The target is a DUF4352 domain-containing protein from Streptomyces, a family whose name simply marks a domain of unknown function. Its sequence, which may be only one domain of the full protein, reads: MKPPEPAVQTGVTIAATKTAFKPGILHDGGVFTSVQVTVTNNGDEKISINPLYFAITDTDESRHTAKLGEDKSQMDTTDLAPGENITGVITGEGSFTPKYVTYIDGLFGADVRGNVS

The binding site is built entirely from loops, and its chemistry is mixed. Greasy side chains (Ile25, Leu26, Pro51, Leu52, Tyr53, Leu68) sit among charged ones (Asp28, Glu70, Asp71, Lys72, Asp76) and polar ones (Asn50, Gln74, Thr77). Loops also leave backbone groups exposed, and these seek hydrogen-bond partners. A binder therefore has to cover oily patches without stranding the charges and polar groups beside them.

The starting binder is a 94-residue helical miniprotein: GRRFFLRYFEEVKRIAQRILSERRIPTRVEFDILKEDMRKFASEFLNKDDQNEFDNLLKIAEDLYNKNEPLAAAFFHKLLKKFLKLIREYRKSQ

The two are predicted to dock like this:
Amino acid sequence: MKPPEPAVQTGVTIAATKTAFKPGILHDGGVFTSVQVTVTNNGDEKISINPLYFAITDTDESRHTAKLGEDKSQMDTTDLAPGENITGVITGEGSFTPKYVTYIDGLFGADVRGNVS
Amino acid sequence: GRRFFLRYFEEVKRIAQRILSERRIPTRVEFDILKEDMRKFASEFLNKDDQNEFDNLLKIAEDLYNKNEPLAAAFFHKLLKKFLKLIREYRKSQ
């Protein structure tokens, strides 16, 4: 009954938790929903991290693309070497209940998903 | 010092306003100038956390610009609008 380990064939795992929207320096009104996302590179090659490589699917199965320049803790743009992880916030416009986060620009062309807890 | 910096930003402010009014992507020269001047403004007038946040946003803007991404113009315009707002707000505090 234990959940399986993250899918090792992709080499990338996603952990996600709903978090409060914390307005950053560019924020100028509006409603946003934020998810804290940790990406772990368990593969043997470097991967590219950019907040635009993520989308949030809500409980109504609607997909929200990442909105840049809103949350103070927005995911950084960087490379992630094998064995490294990074944590940052992905934000969607509007008020919704996030269900899972997808890392869209995977090295093998497959999307990597993490359920939001 | 600071008064001299404000006069310097007046010239760069005009470049930003032109790009916004024309609703266009900056040229490479314009982008480099604005990036450097936004960094200088942030270092002089923003606290350390806001400086770090602003630096990250500039890194993202440059990445989008270098990749010719469709969102590059919109994101850079958002940065320019905030930059102009901050200059205006700082002046009002004088």

Its helices 3 and 4 do the work. On helix 3, the binder's Asp50 and Glu53 form salt bridges with the target's Lys72, while Leu57, Ile60 and Leu64 cover Leu26, Pro51 and Leu52. On helix 4, Lys78 pairs with the target's Glu70, and Leu79 and Lys82 lie against Leu26. Each round tests one or two edits on the parent sequence, the best design so far. Every structure and every verdict on binding below is computed; none has been measured.

Round 1 tries N56T, on helix 3. Swapped into the parent sequence, the edit is predicted not to alter binding to the target. Asn56 rests against the target's Asp76, and Thr56 does the same. Both side chains are small, polar and uncharged, which probably explains the tie. The parent stays as it was.

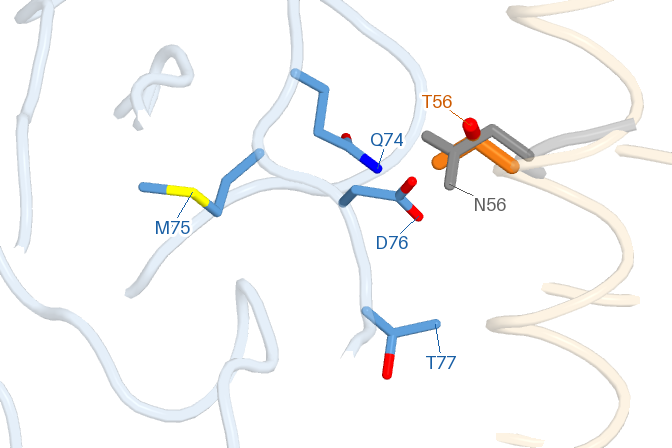
Close-up of N56T, with the old side chain in gray, the new one in orange and target residues including Gln74, Asp76 and Thr77 in blue. The close-ups each come from a single predicted structure, whose polar contacts are dashed; some don't hold up in repeat predictions, and the text doesn't count them.

Round 2 tries L57N, one residue further along helix 3. The mutant's predicted classification is affinity-enhancing, by a plain margin. Leu57 covers the target's Leu26; Asn57 keeps that contact and adds a hydrogen bond to the target's Gln74. Nearby, the binder's Phe75 now reaches Gly69, and Lys78 bonds to the backbone of Leu26. A likely reason is that a polar side chain can satisfy Gln74 where leucine cannot. L57N enters the parent sequence.

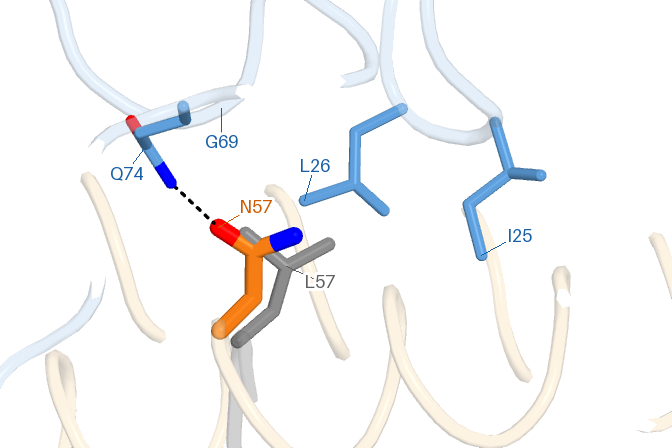
Close-up of L57N beside the target's Ile25, Leu26, Gly69 and Gln74.

Round 3 pairs E53R + F54Y, neighbors on helix 3. The predicted effect on the binder's hold on the target is much looser. Glu53 has been touching the target's Gly24, Ile25 and Lys72, with a salt bridge to Lys72 and a hydrogen bond to the backbone of Ile25. Arg53 keeps only the contact with Lys72, now positive against positive. Tyr54 still covers Leu26 but loses Ile25. The like charges probably hurt, though the pair was tested together and the blame can't be divided. The parent is unchanged.

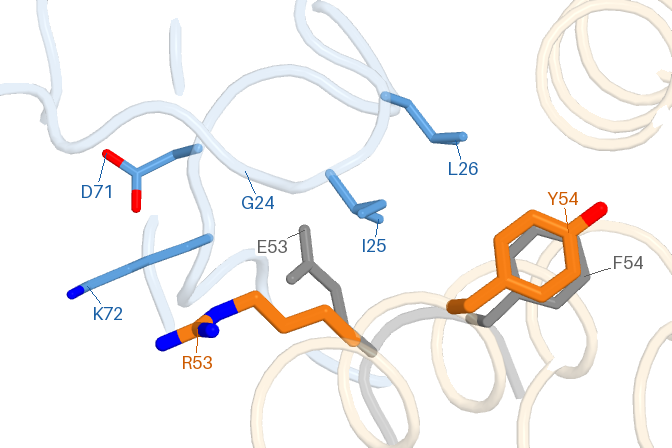
Close-up of E53R + F54Y near the target's Gly24, Ile25, Leu26, Asp71 and Lys72.

Round 4 tries D50V, on helix 3. Per the model, the edit probably lowers affinity for the target, by a plain margin. Asp50 touches the target's Ile25 and forms a salt bridge with Lys72. Val50 still touches Ile25, but an uncharged side chain can't pair with a lysine, and that loss is the likely cause. The edit is dropped.

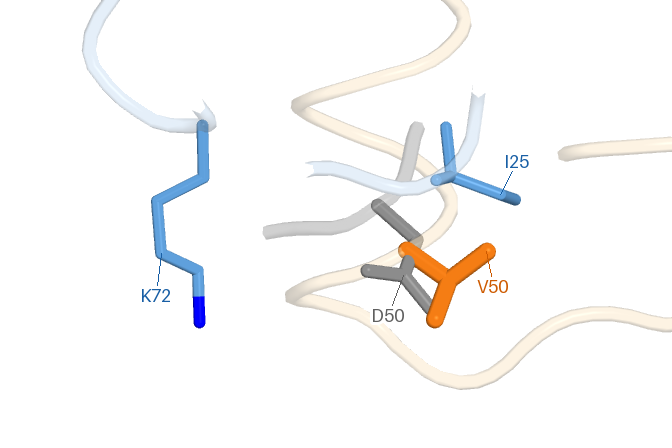
Close-up of D50V beside the target's Ile25 and Lys72.

Round 5 pairs E53K + N56D, both on helix 3. The variant's affinity for the target is estimated to be far lower than that of the parent sequence. In the parent, Glu53 holds Lys72 and the backbone of Ile25, and Asn56 sits against Asp76. For the variant, the model can't settle on a trustworthy arrangement, so there are no new contacts to read. Both edits do place a charge near a target residue of the same sign, lysine by Lys72 and aspartate by Asp76, so repulsion is a reasonable guess. Neither edit can be judged alone, and neither is kept.

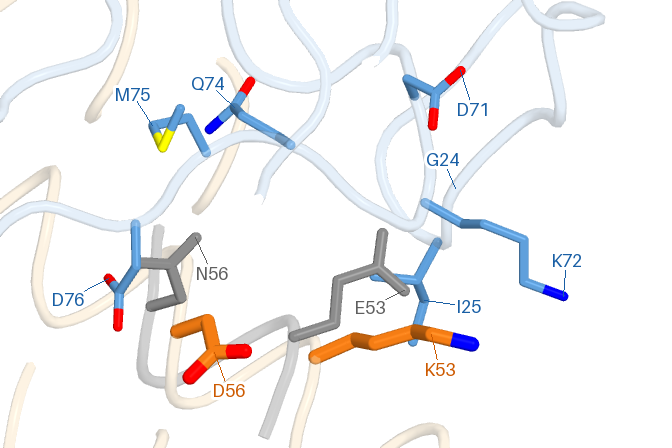
Close-up of E53K + N56D around the target's Ile25, Lys72, Gln74 and Asp76.

Round 6 returns to the same helix 3 position with E53Q. The predicted affinity annotation is no departure from the parent sequence. Gln53 gives up the salt bridge with the target's Lys72, yet still touches Gly24, Ile25 and Lys72 and still bonds to the backbone of Ile25. Glutamine is nearly the same size as glutamate and remains polar, which may be why so little changes. Elsewhere, the binder's Lys67 gains a hydrogen bond to Ser48 while Lys78 loses its bond to the backbone of Leu26. The parent keeps Glu53.

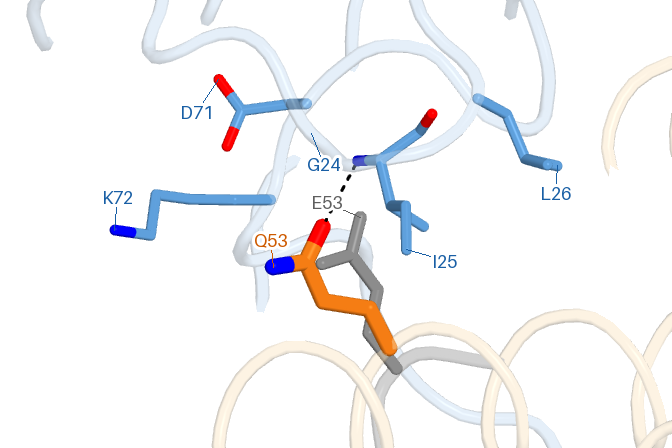
Close-up of E53Q beside the target's Gly24, Ile25, Leu26 and Lys72.

Round 7 moves to helix 4 with K78H. Swapped into the parent sequence, the edit is predicted to impair binding to the target, by a plain margin. Lys78 touches Leu26 and Gly69, bonds to the backbone of Leu26 and forms a salt bridge with the target's Glu70. His78 keeps both links to Leu26 but loses Gly69 and Glu70. Histidine is shorter and mostly uncharged at neutral pH, so the missing salt bridge is the probable cost. Lys78 stays.

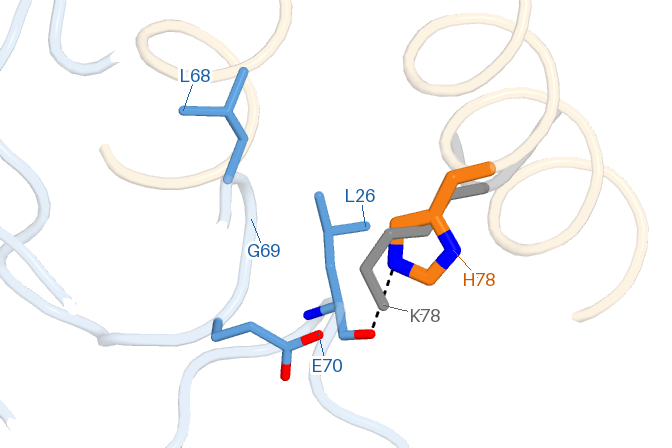
Close-up of K78H near the target's Leu26, Leu68, Gly69 and Glu70.

Round 8 tries L79I, the next residue on helix 4. The mutant's predicted classification is affinity-enhancing, again by a plain margin. The contacts don't explain it: Leu79 rests against the target's Leu26, whereas Ile79 only grazes it. The one gain is remote, a hydrogen bond from the binder's Lys67 to Ser48. L79I joins the parent sequence all the same.

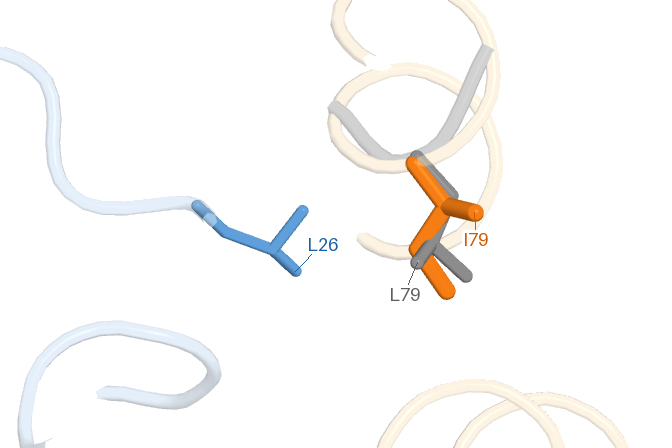
Close-up of L79I beside the target's Leu26.

Round 9 tries E69F, in the loop between helices 3 and 4. The predicted effect on the binder's hold on the target is neither tighter nor looser. Glu69 lies against the target's Leu52; Phe69 covers Leu52 and Tyr53. The binder's Phe54 also picks up Ile25, but Lys67 loses its bond to Ser48. Perhaps the added greasy contact and the lost polar one roughly cancel. The parent keeps Glu69.

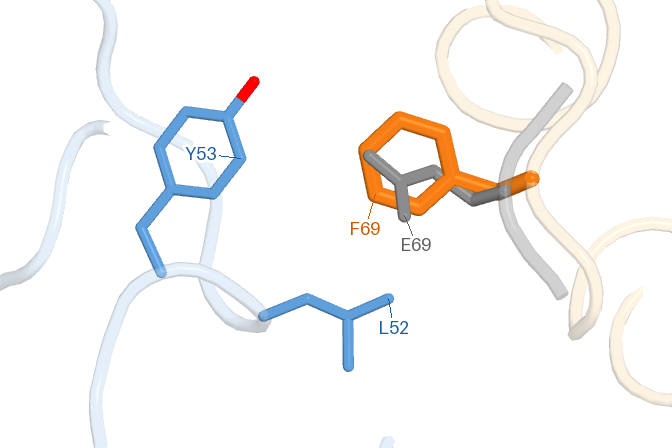
Close-up of E69F against the target's Leu52 and Tyr53.

Round 10 tries N57L, putting leucine back at that helix 3 position in the current parent. Per the model, the edit probably lowers affinity for the target, and by a large margin. Leu57 touches both Ile25 and Leu26, more greasy surface than Asn57 covers, but the hydrogen bond to the target's Gln74 disappears. The binder's Asp50 regains a salt bridge with Lys72, while Lys67, Glu69 and Phe75 each lose a contact. Taken with round 2, this suggests that polarity matters more than oiliness here. Asn57 remains.

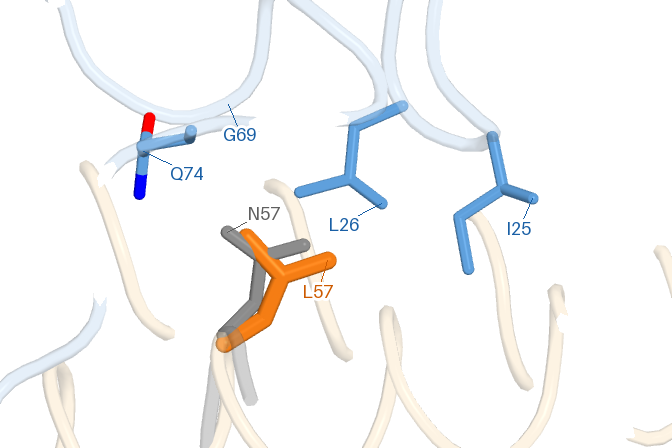
Close-up of N57L beside the target's Ile25, Leu26, Gly69 and Gln74.

Round 11 pairs N56I + L64F, both on helix 3. The variant's affinity for the target is estimated to be far lower than that of the parent sequence. Ile56 merely grazes Asp76, where Asn56 had rested against it. Phe64 reaches Asn50 and Leu68 as well as the Leu52 that Leu64 already covers. Around them, the binder's Ile60 loses Gln74, Lys67 loses Ser48 and Glu69 loses Leu52. Isoleucine is a poor chemical match for an aspartate, but the result belongs to the pair, and the parent stands.

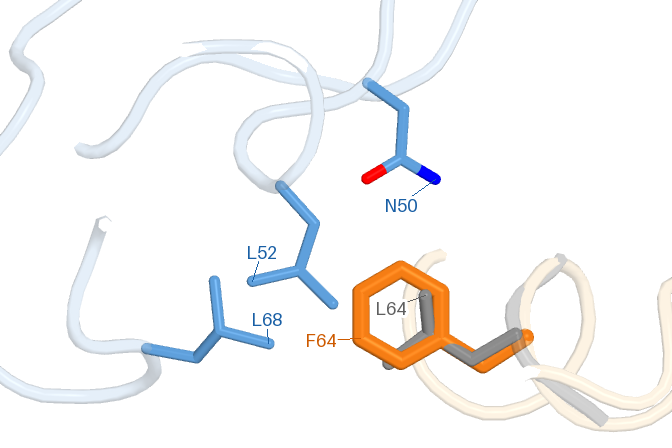
Close-up of L64F, one edit of this pair, with the target's Asn50, Leu52 and Leu68.

Round 12 tests position 64 on its own with L64W. The predicted affinity annotation is a large decline from the parent sequence. Trp64 covers Leu52 and adds Leu68, so the position itself gains contact. Yet the same three neighboring contacts vanish as in round 11: Ile60 with Gln74, Lys67 with Ser48 and Glu69 with Leu52. The probable reason is size, with the bulky ring displacing its neighbors. Leu64 stays.

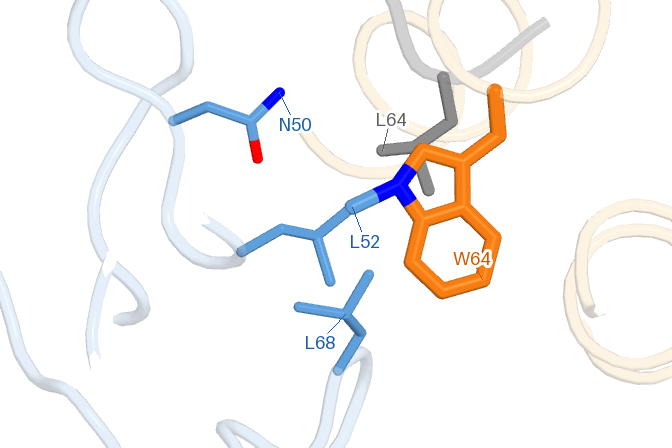
Close-up of L64W beside the target's Asn50, Leu52 and Leu68.

Round 13 pairs I60T on helix 3 with K82R on helix 4, written I60T + K82R. Swapped into the parent sequence, the pair is predicted to boost binding to the target, by a plain margin. Ile60 touches Pro51, Gln74 and Thr77; Thr60 keeps Pro51 and forms a hydrogen bond to Thr77. Lys82 touches Ile25 and Leu26; Arg82 keeps Leu26 and bonds to the backbone of Ile25 and His27. The binder's Asp50 also regains its salt bridge with Lys72, while Lys67 loses its bonds to Ser48 and Tyr53. New polar links on both helices may account for the gain, but nothing here separates the two edits. Both enter the parent sequence.

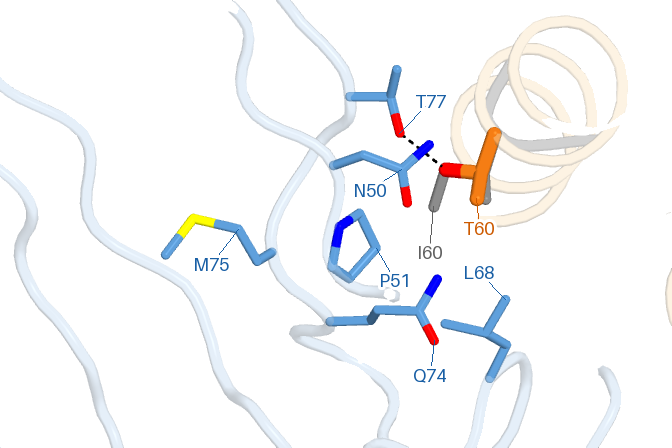
Close-up of I60T, one edit of this pair, near the target's Asn50, Pro51, Gln74 and Thr77.

Round 14 tries E53D, on helix 3. The mutant's predicted classification is affinity-neutral. Asp53 is shorter and loses Gly24 and Lys72, salt bridge included, but keeps its contact with Ile25 and the hydrogen bond to that residue's backbone. The binder's Asp50 loses its own salt bridge with Lys72 too, and Leu46 lets go of Ile25, while Phe54 gains it. The surviving backbone bond may be what holds the prediction level. The parent keeps Glu53.

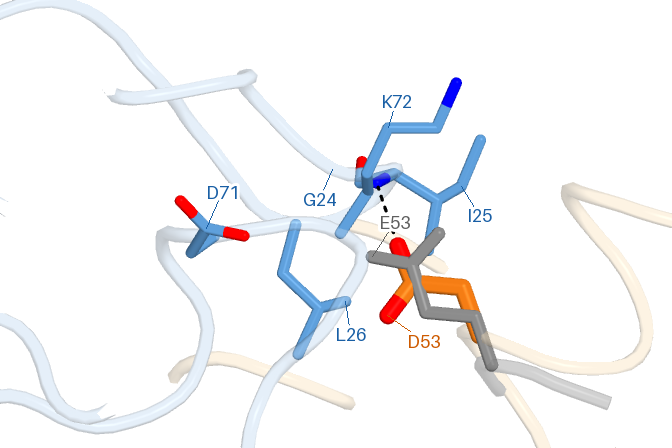
Close-up of E53D beside the target's Gly24, Ile25, Leu26 and Lys72.

Round 15 tries M38L, on helix 2. The predicted effect on the binder's hold on the target is neither tighter nor looser. Neither Met38 nor Leu38 has a steady contact with the target, and both are greasy and similar in size, so a tie is unsurprising. Met38 stays.

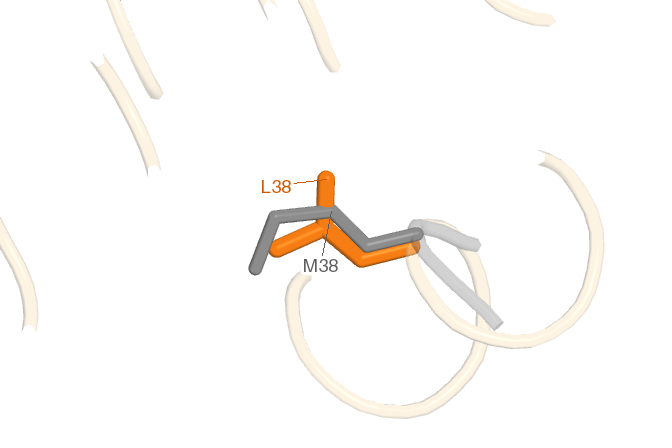
Close-up of M38L, with no target residue near enough to be drawn.

Round 16 tries K67L, on helix 3. Per the model, the edit probably lowers affinity for the target, by a plain margin. The local contacts explain little: Lys67 only grazes Tyr53, and Leu67 only grazes Asn50. The larger changes are elsewhere, where the binder's Asp50 and Glu53 both lose their salt bridges with Lys72. New hydrogen bonds from Lys59 and Asp63 to Thr77 evidently don't compensate. Lys67 is retained.

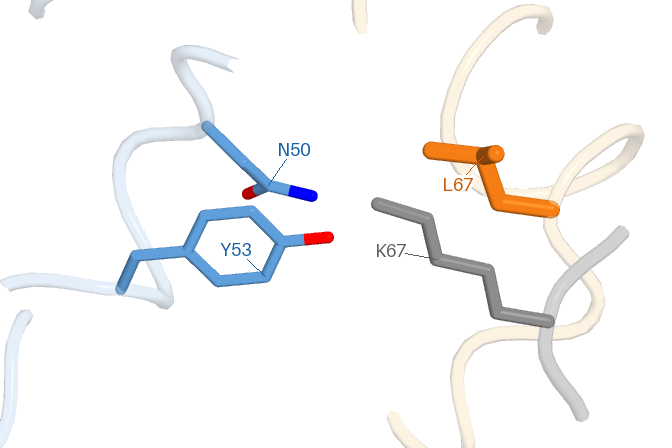
Close-up of K67L near the target's Asn50 and Tyr53.

Round 17 pairs E53I + D63E, both on helix 3. The variant's affinity for the target is estimated to be far lower than that of the parent sequence. Ile53 still touches Ile25 and Lys72 but can offer neither the salt bridge nor the bond to the backbone of Ile25. Glu63 still touches Thr77 but loses the hydrogen bond that Asp63 makes to Asn50. Lost polar pairing is the likely theme, though the edits can't be weighed separately. The parent is unchanged.

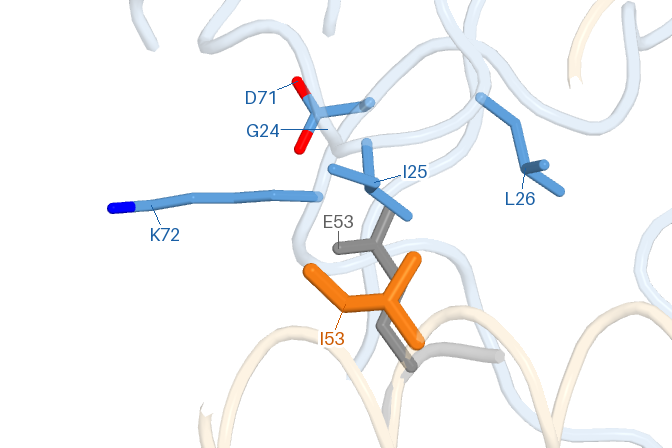
Close-up of E53I, one edit of this pair, near the target's Gly24, Ile25, Leu26 and Lys72.

Round 18 tries K85Q, on helix 4. The predicted affinity annotation is no departure from the parent sequence. Neither Lys85 nor Gln85 has a steady contact with the target, so losing the charge probably matters little. Lys85 stays.

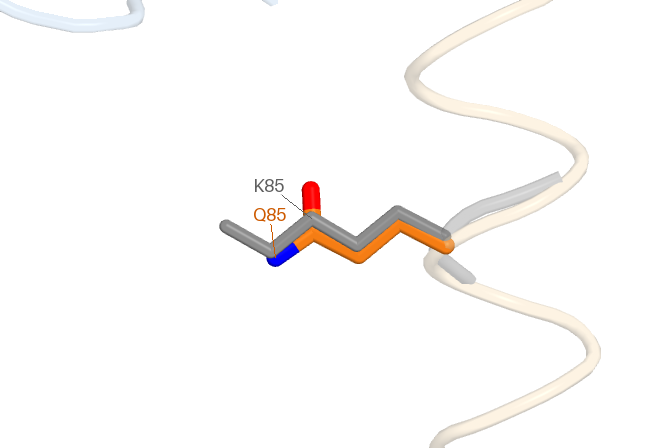
Close-up of K85Q, with no target residue near enough to be drawn.

The best design is therefore the parent from round 13, carrying L57N, L79I, I60T and K82R, and it is predicted to bind far better than the start: GRRFFLRYFEEVKRIAQRILSERRIPTRVEFDILKEDMRKFASEFLNKDDQNEFDNNLKTAEDLYNKNEPLAAAFFHKILKRFLKLIREYRKSQ

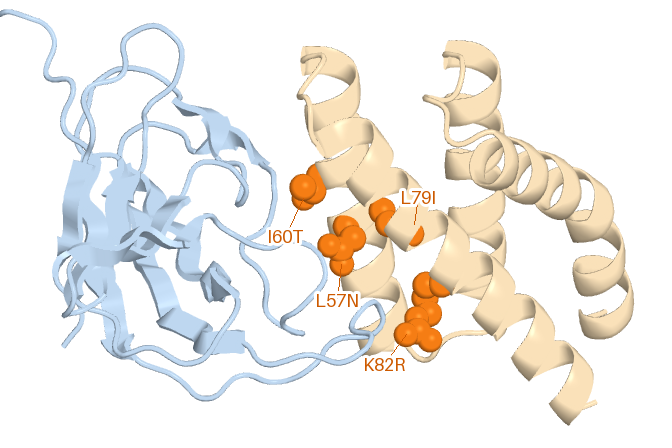
The whole final complex, with the target in pale blue, the binder in pale orange and the side chains that differ from the start as orange spheres.

What does this target want from a binder? The predictions favor polar side chains set among modest greasy ones. Near Lys72 and Ile25, they favor an acid at position 50 and, at position 53, a side chain that can bond to the backbone of Ile25. Glutamate, glutamine and aspartate all serve at 53, whereas arginine, lysine and isoleucine each came with a large predicted loss, always alongside a second edit. Position 57 favors asparagine, which reaches Gln74, over leucine. Position 64 favors leucine against Leu52; tryptophan looks too big, and phenylalanine fared badly in a pair.

On helix 4, position 78 favors a lysine that can meet Glu70. Threonine at 60 and arginine at 82 are favored as a pair, with their separate shares unknown. Isoleucine at 79 and lysine at 67 are also favored, for reasons the contacts don't make clear. The things to avoid are positive charge beside Lys72, oversized rings at 64, and greasy replacements that cover more surface but abandon a polar partner.